User: The target is a cystatin domain-containing protein from Mytilus, possibly just one domain of it.

Target sequence: MSKPQIYGGWGPEQRSDADIQALVDNNPQMISLLRAAMNDQVLQVTSLTYRSQVVAGINYVVKVRTQNNEHVLLRIFQPLPGQGQLELVKFKVTEPIPTEF

Starting nanobody, numbered sequentially like the target: EVQLVESGGGLVRAGGSLRLSCAASLRTSDFRISTMGWFRQDPGKEREFVAAIYDIVDRTSYPDSVKGRFTISKDNARNAVYLQMNNLKPEDTAVYYCAVRLLSRSGPKQLSYWGQGTQVTVSS

Predicted complex (target, then binder):
Amino acid sequence: MSKPQIYGGWGPEQRSDADIQALVDNNPQMISLLRAAMNDQVLQVTSLTYRSQVVAGINYVVKVRTQNNEHVLLRIFQPLPGQGQLELVKFKVTEPIPTEF
Amino acid sequence: EVQLVESGGGLVRAGGSLRLSCAASLRTSDFRISTMGWFRQDPGKEREFVAAIYDIVDRTSYPDSVKGRFTISKDNARNAVYLQMNNLKPEDTAVYYCAVRLLSRSGPKQLSYWGQGTQVTVSS
Repeated sequence: MSKPQIYGGWGPEQRSDADIQALVDNNPQMISLLRAAMNDQVLQVTSLTYRSQVVAGINYVVKVRTQNNEHVLLRIFQPLPGQGQLELVKFKVTEPIPTEF
Repeated sequence: EVQLVESGGGLVRAGGSLRLSCAASLRTSDFRISTMGWFRQDPGKEREFVAAIYDIVDRTSYPDSVKGRFTISKDNARNAVYLQMNNLKPEDTAVYYCAVRLLSRSGPKQLSYWGQGTQVTVSS
């Protein structure tokens, strides 16, 4: 039984979809940051799973993989409408997704 | 390219209910609605967050001042969001604005739009 969404709580890990992929792709500096941190081979990422947390806005932790099968956790913040743009807060090269990122 | 049509405001007695509606008209399939929400504003004050639905993940949020009394919901077939307001109080009197955030399906482009507002007046 799914639980109602609560303010401040992280939801369960879920499989990604096209909407989550679009959300990830709407971070214009992401690829250049990953290339600098990992290797100049990164061209794109494919989202695999995610968790979300409702705040004033919503946080996402998205597990993605590069074309070289490297896994990265992305922390993305989406503000309320009118309060700014989607923001890539941080990332970490890791396997698996940690329970607190 | 996006039109927001708000409706449902009006005058209501304290303890009553109103249902606000906001329909978004999208002229292209290049954009995906990612968030819809309601804000309200008293004259001379900043807009106050009232309710949001995060459509990509189908989650909602509310401030404590309205939690339990207001419910945001959506109708994906009509690109519409609703705000059901129950047990209204005089302090809920304000102009209510709907807002949407769009994400591009073809690249990093985000757009936000506000409606023109609808007056809600709660009298005792």

Model: All the structures and outcomes here are computed by structure prediction, and none comes from a binding measurement.

User: What happens with tyrosine in place of Ile56 and glutamine in place of Thr60, both in the binder's CDR2?

Model: It is a large predicted loss, so the starting design remains the incumbent. Ile56 rests against the target's helical Asp19 and Ile20, while Thr60 only grazes target Val54. An aromatic ring may fit poorly beside that helix, but the variant cannot be placed reliably, and either substitution could be responsible.

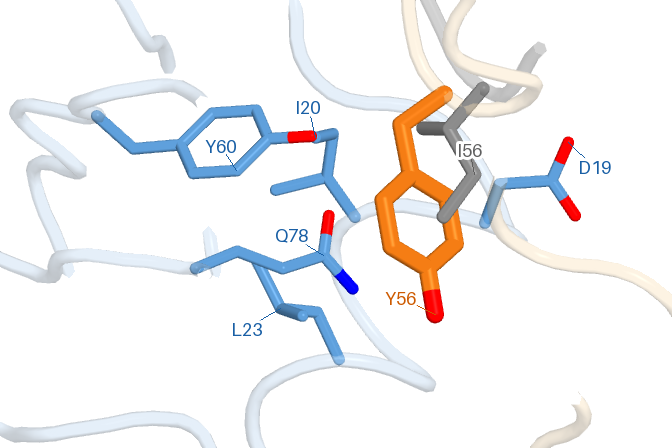
Tyrosine in place of Ile56 near Asp19 and Ile20, with the old side chain gray, the new one orange and target residues blue. The close-ups each come from a single predicted structure, whose polar contacts are dashed; the text goes by what most predictions agree on, which may be fewer bonds.

User: And leucine in place of Ala52, with phenylalanine in place of Ile56?

Model: Predicted binding is sharply reduced, and the pose is uncertain. Phenylalanine lacks tyrosine's hydroxyl, so ring bulk at 56 is a shared suspect. Leucine could also crowd the spot where CDR2's Ala52 skims target Leu80.

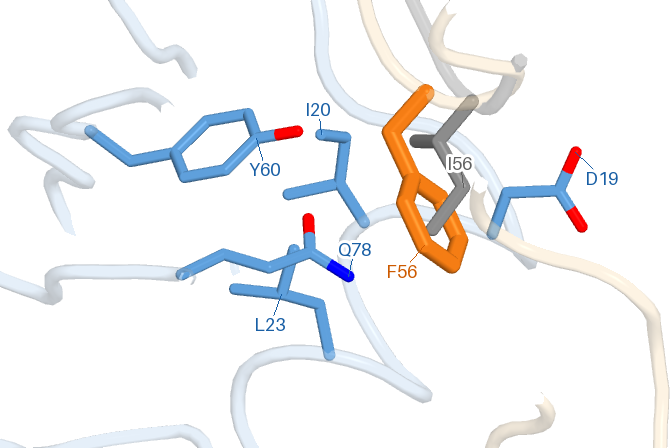
Phenylalanine in place of Ile56, overlaid on the earlier pose near target Asp19 and Ile20.

User: What about alanine in place of Val100 and valine in place of Pro108, in CDR3?

Model: Predicted binding is about unchanged, and the incumbent stays. Position 100 only brushes target Pro81 either way. Valine gives up most of proline's contact with target Asn26 and Pro28, and binder Lys109 loses its backbone hydrogen bond to Asn26. Binder Leu103 reaches target Ala22, perhaps compensating.

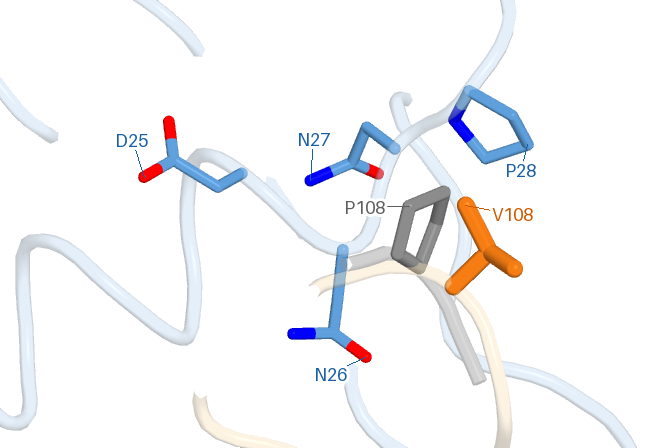
Valine in place of Pro108, beside target Asn26 and Pro28.

User: How about phenylalanine in place of Tyr54 and tyrosine in place of Arg59?

Model: The pair brings a large predicted loss, with no dependable pose. In CDR2, Tyr54 lies among the target's Val54, Gly57, Ile58 and Leu80 and hydrogen-bonds to the Gly57 backbone. Arg59 lies along target Val54 and bonds to the side chain and backbone of target Ser52. Both substitutions alter hydrogen-bonding groups, and this variant cannot separate their effects.

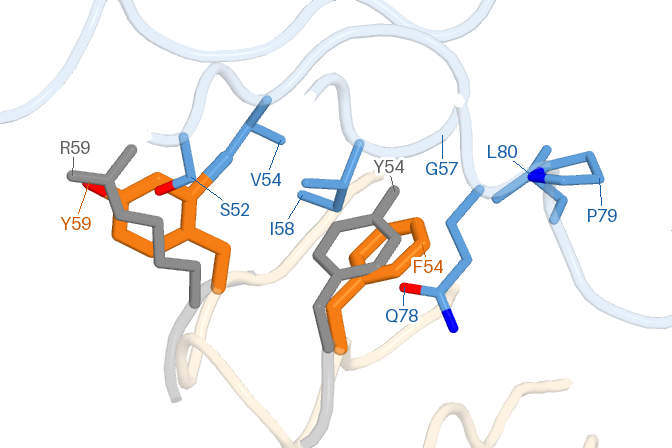
Phenylalanine in place of Tyr54 and tyrosine in place of Arg59, near target Ser52, Val54 and Leu80.

User: Valine in place of Ala52 and glycine in place of Tyr54?

Model: Predicted binding is greatly reduced, and no convincing complex emerges. Glycine removes the ring covering the target's hydrophobic patch of Val54, Ile58 and Leu80. That is a plausible cause, though the extra bulk at 52 may contribute.

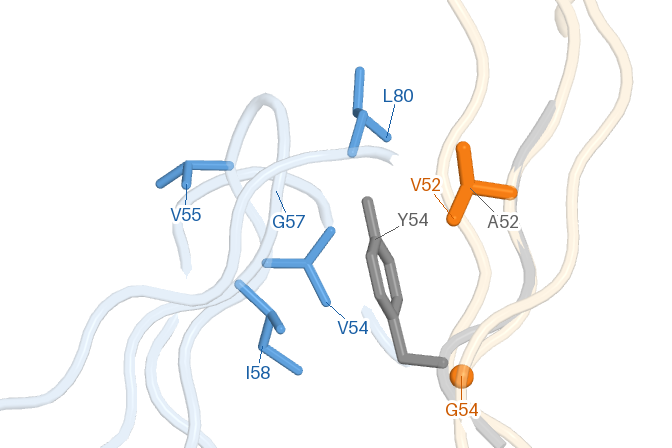
Valine in place of Ala52 and glycine in place of Tyr54, overlaid on the earlier pose near target Val54, Ile58 and Leu80.

User: Serine in place of Ile56 and glutamate in place of Ala99?

Model: Another large predicted loss, with the binder's position unresolved. Serine offers little nonpolar surface to target Ile20, and glutamate puts a charge where CDR3's Ala99 meets target Pro81. Either could be costly.

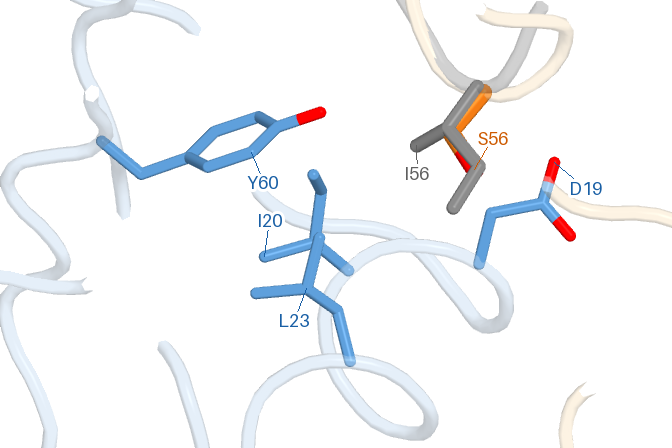
Serine in place of Ile56, near target Asp19, Ile20 and Leu23.

User: What of phenylalanine in place of Tyr54, with glycine in place of Ser104?

Model: Predicted binding is improved, and this variant becomes the incumbent. Phe54 keeps the ring's contacts while giving up the hydrogen bond to target Gly57. In CDR3, Gly104 keeps the bond to target Asn26, which uses the binder's backbone. Binder Phe39 gains contact with target Pro81 and binder Ser61 bonds to the target's Val55 backbone, while binder Trp114 leaves target Gly82.

Neither substitution earns sole credit. The hydroxyl at 54 looks dispensable, however, which points to the replacement of Arg59 in the earlier pairing.

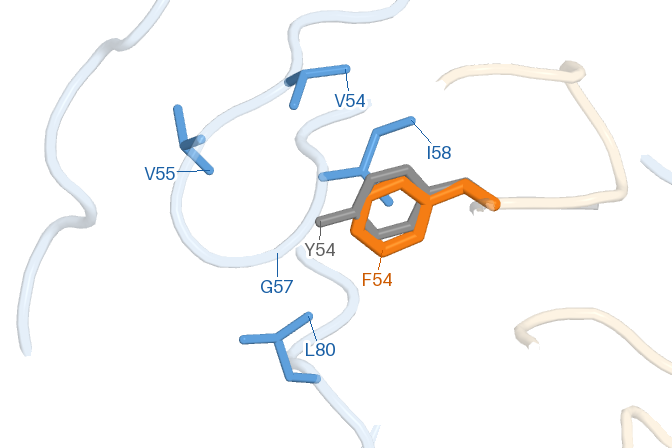
Phenylalanine in place of Tyr54, among target Val54, Gly57, Ile58 and Leu80.

User: From there, glutamate in place of Pro108 and threonine in place of Gln110?

Model: There is no appreciable predicted change, so neither is kept. Glu108 makes only glancing contact with target Asn26 and misses Pro28. In CDR3, Gln110 touches target Leu86 and bonds to its backbone, whereas threonine bonds to target Gln85, possibly an even trade.

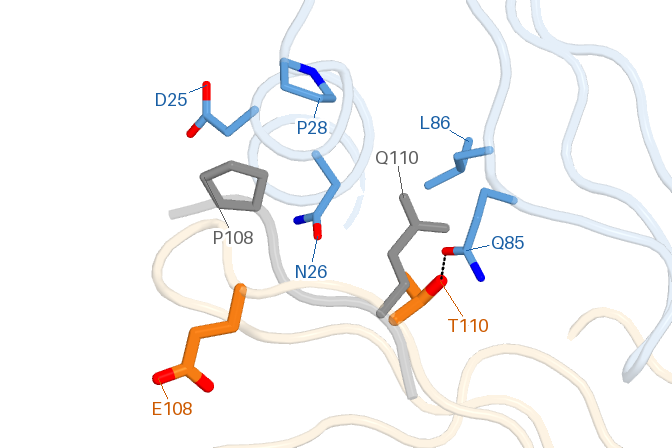
Glutamate in place of Pro108 and threonine in place of Gln110, near target Asn26, Pro28, Gln85 and Leu86.

User: Tyrosine in place of Arg32 and phenylalanine in place of Gly104?

Model: These give a large predicted loss and no trustworthy pose. CDR1's Arg32 lies against target Asp19 and forms a salt bridge that tyrosine cannot make. Gly104 holds its backbone close to target Asn26. Either new ring might crowd the target's helix.

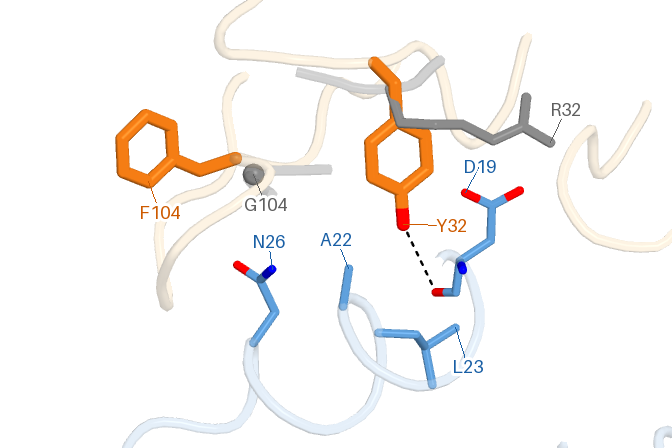
Tyrosine in place of Arg32 and phenylalanine in place of Gly104, near target Asp19 and Asn26.

User: Leucine in place of Arg105 and glutamine in place of Pro108?

Model: Predicted binding is heavily reduced, and the pose is unclear. In the incumbent, CDR3's Arg105 also forms a salt bridge with target Asp19. Since position 108 has tolerated valine and glutamate, leucine at 105 is the likelier cause.

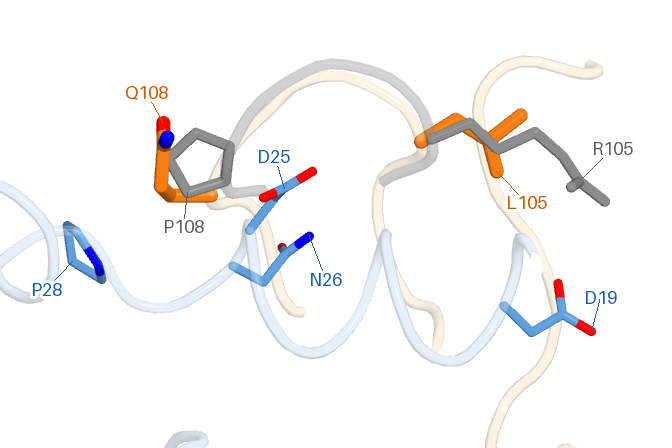
Leucine in place of Arg105 and glutamine in place of Pro108, near target Asp19, Asn26 and Pro28.

User: Arginine in place of Phe54 and tyrosine in place of Leu103?

Model: The result is a large predicted loss, without a settled pose. Arginine brings charge to the hydrophobic patch around target Ile58 and Leu80. Tyrosine may also be too bulky where CDR3's Leu103 nestles against target Ala22, Leu23 and Asn26.

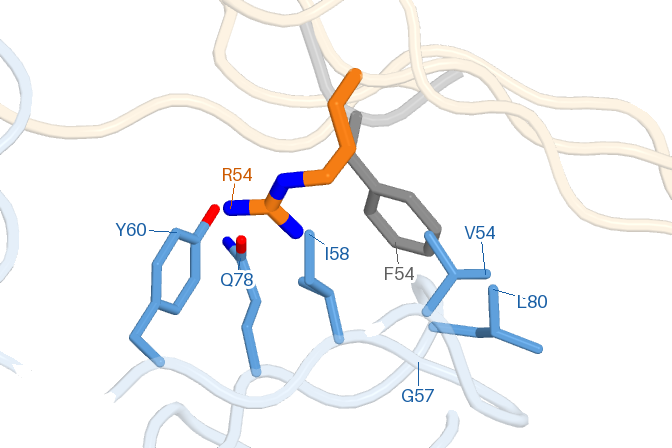
Arginine in place of Phe54, overlaid on the earlier pose near target Val54, Ile58 and Leu80.

User: Lysine in place of Arg59 and tryptophan in place of Ser112?

Model: Predicted binding is much reduced, with no reliable placement. Lysine keeps the charge but lacks arginine's forked tip, so it may bond less well to target Ser52. Tryptophan might instead obstruct the target's Pro81 and Gly82, which CDR3's Ser112 lightly touches.

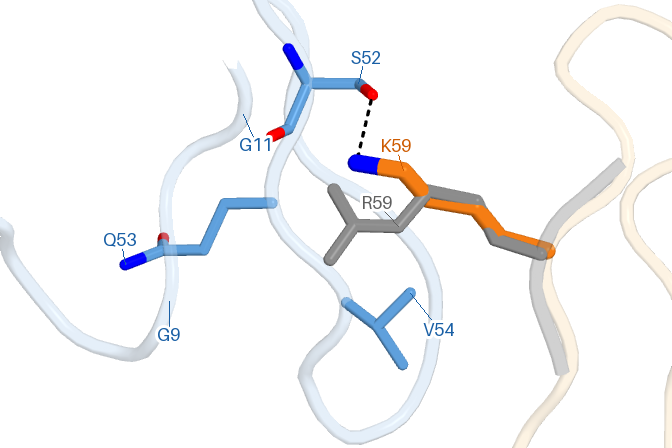
Lysine in place of Arg59, near target Ser52, Gln53 and Val54.

User: Valine in place of Leu102 and aspartate in place of Ser112?

Model: This is a predicted gain, and both pass into a new incumbent. Asp112 sits against target Pro81 and hydrogen-bonds to the Gly82 backbone, a good partner for a short carboxylate. Binder Trp114 also meets Pro81, although binder Arg101 loses its contact with target Gln78 and its bond to the Leu80 backbone. Position 102 makes no consistent target contact with either residue, so aspartate is the more visible explanation, but valine could help shape CDR3.

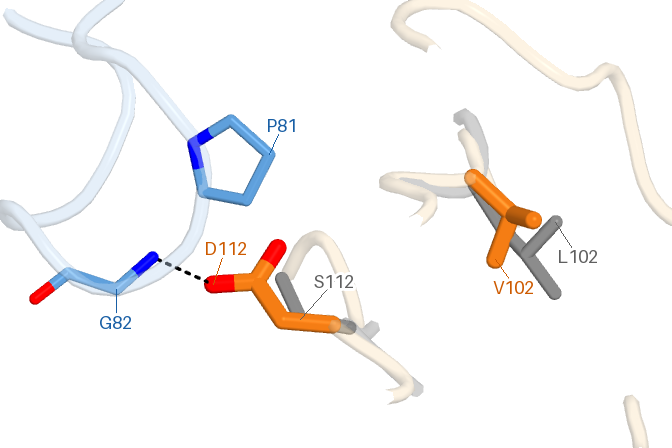
Valine in place of Leu102 and aspartate in place of Ser112, with target Pro81 and Gly82.

User: Tryptophan in place of Phe54 and valine in place of Ser61?

Model: A large predicted loss follows. Tryptophan keeps target Gly57, Ile58 and Leu80 but loses target Val54. Val61 touches target Tyr7 and Val54, giving up serine's bond to the Val55 backbone. Binder Arg59 also loses its bond to the target's Ser52 backbone, suggesting that CDR2 sits less well along that strand.

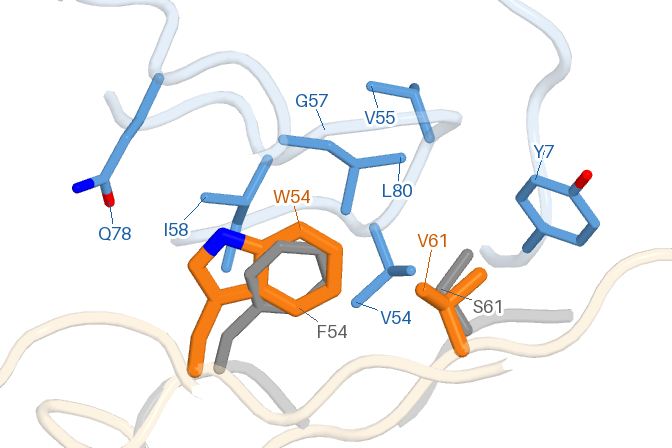
Tryptophan in place of Phe54 and valine in place of Ser61, near target Tyr7, Val54 and Ile58.

User: Tyrosine in place of Arg59 and proline in place of Leu103?

Model: Predicted binding is steeply reduced. Tyr59 still meets target Val54 but does not bond to Ser52. Pro103 loses target Leu23 and hardly reaches Asn26. Binder Gly104 loses its bond to Asn26 and binder Arg32 its packing against target Asp19, so the grip on the helix seems to loosen too. A new bond from the binder's Thr60 backbone to target Gln5 does not make up for this.

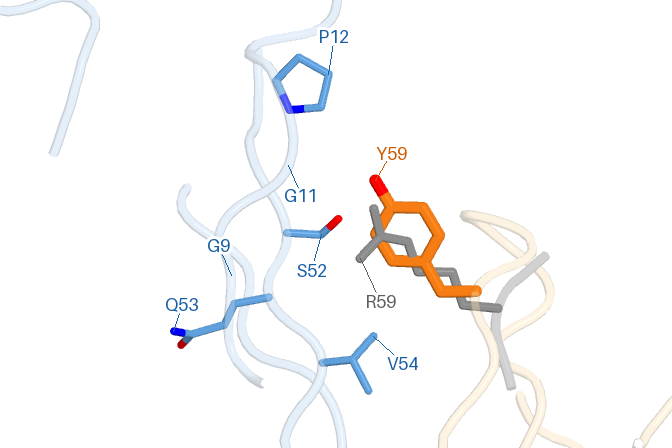
Tyrosine in place of Arg59, near target Ser52 and Val54.

User: Isoleucine in place of Phe54 and methionine in place of Thr60?

Model: Here too the predicted loss is large. Isoleucine keeps only target Ile58, losing Val54, Gly57 and Leu80. Methionine, like threonine, just grazes target Val54, and binder Arg101 regains target Gln78. The contacts suggest that position 54 needs a flat ring's reach as well as hydrophobicity.

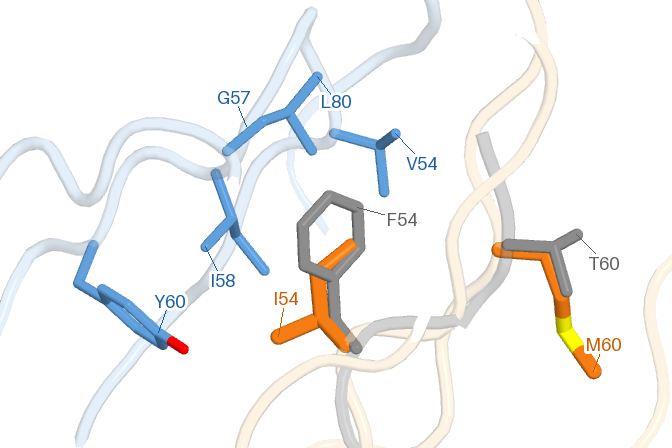
Isoleucine in place of Phe54 and methionine in place of Thr60, near target Val54, Ile58 and Leu80.

User: Glutamate in place of Ala52 and leucine in place of Arg59?

Model: Predicted binding is far weaker, and the pose is in doubt. Glutamate places a charge near target Leu80, while leucine's side chain cannot hydrogen-bond to target Ser52. Either could explain it.

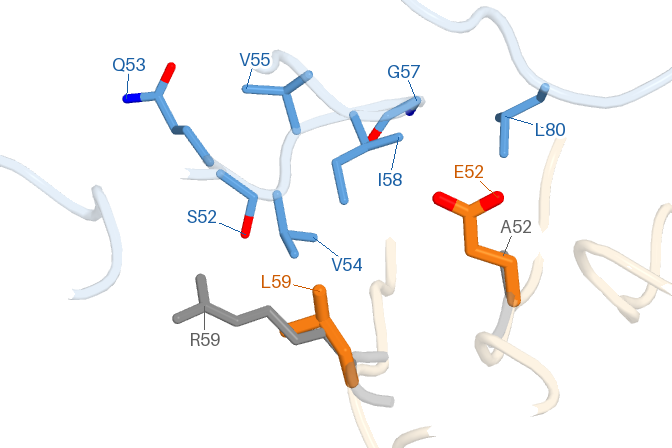
Glutamate in place of Ala52 and leucine in place of Arg59, overlaid on the earlier pose near target Ser52 and Leu80.

User: Glutamine in place of Arg101 and serine in place of Lys109, in CDR3?

Model: Predicted binding is essentially unchanged, so the incumbent stands. Arg101 touches target Pro81 and bonds to the backbone at Pro79 and Gly84. The shorter glutamine keeps only the Pro79 bond but lies against target Gln78 and bonds to it, while binder Gln110 takes over Gly84. Ser109 makes a backbone bond to target Asn26, which lysine only brushes in this incumbent. Binder Ser61 loses its bond to target Val55. The exchanges seem to balance.

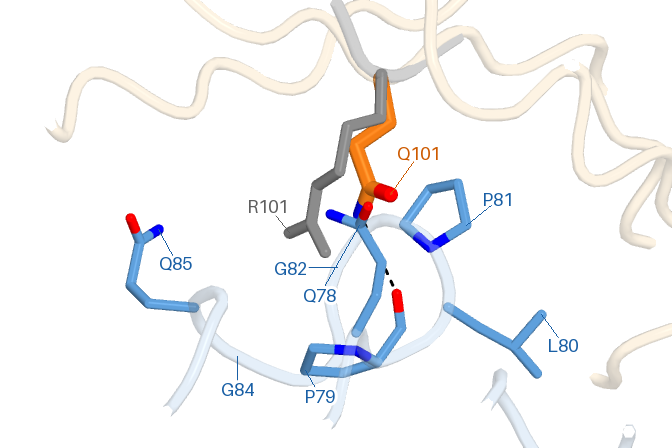
Glutamine in place of Arg101, near target Gln78, Pro79 and Gly84.

User: And isoleucine in place of Arg32, with glutamine in place of Arg101?

Model: Predicted binding is improved, making this the incumbent. Ile32 gives up the salt bridge but still touches target Asp19 and adds Ala22, so nonpolar contact appears to suit this face of the helix. Gln101 and the binder's Gln110 and Ser61 behave as in the previous variant. That comparison points toward isoleucine, though neither substitution is tested alone.

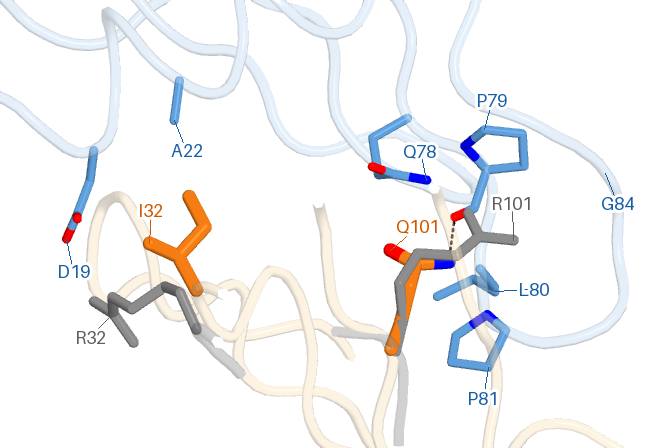
Isoleucine in place of Arg32 and glutamine in place of Arg101, near target Asp19, Ala22 and Gln78.

User: Which design is best overall?

Model: That last variant is, with a large predicted gain over the start and a confidently modelled interface. It carries Ile32, Phe54, Gln101, Val102, Gly104 and Asp112.

Its sequence: EVQLVESGGGLVRAGGSLRLSCAASLRTSDFIISTMGWFRQDPGKEREFVAAIFDIVDRTSYPDSVKGRFTISKDNARNAVYLQMNNLKPEDTAVYYCAVQVLGRSGPKQLDYWGQGTQVTVSS

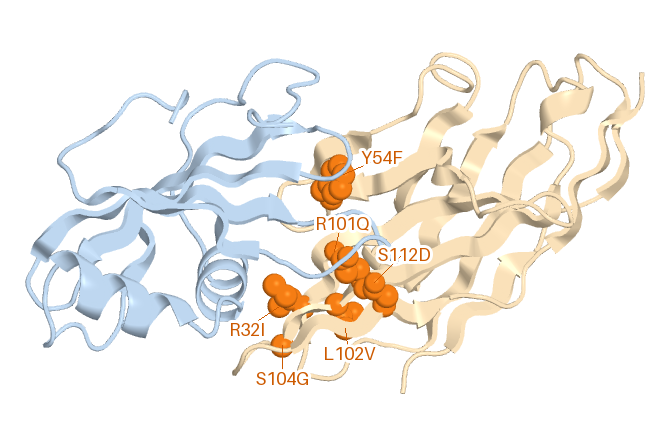
The final complex, with the target pale blue, the binder pale orange and side chains that differ from the start as orange spheres.

User: What does this target want from a binder?

Model: Along the target's strands, the predictions favor phenylalanine or tyrosine at binder position 54, spanning target Val54, Gly57, Ile58 and Leu80. Beside it, they favor Arg59 bonding to target Ser52 and Val57 against target Tyr50 and Tyr60.

On the helix from target Asp19 to Asn26, they favor aliphatic side chains at binder positions 32, 56 and 103, and a small residue at 104 whose backbone reaches Asn26.

Around the target's Pro81, they favor nonpolar cover from binder Phe39, Ala99 and Trp114, with Phe49 on target Leu80. Polar residues suit the edges: Asp112 bonds to the target's Gly82 backbone, and Gln101 and Gln110 to its Gln78 and nearby backbone. Position 108 is comparatively tolerant.

The predictions argue against rings at 32, 56, 103 or 104, anything larger than alanine at 52, tryptophan or a nonaromatic residue at 54, charge at 99, and replacing Arg59 or Arg105. Each warning rests on paired substitutions, so those that recur, at 52, 54, 56 and 59, carry the most weight.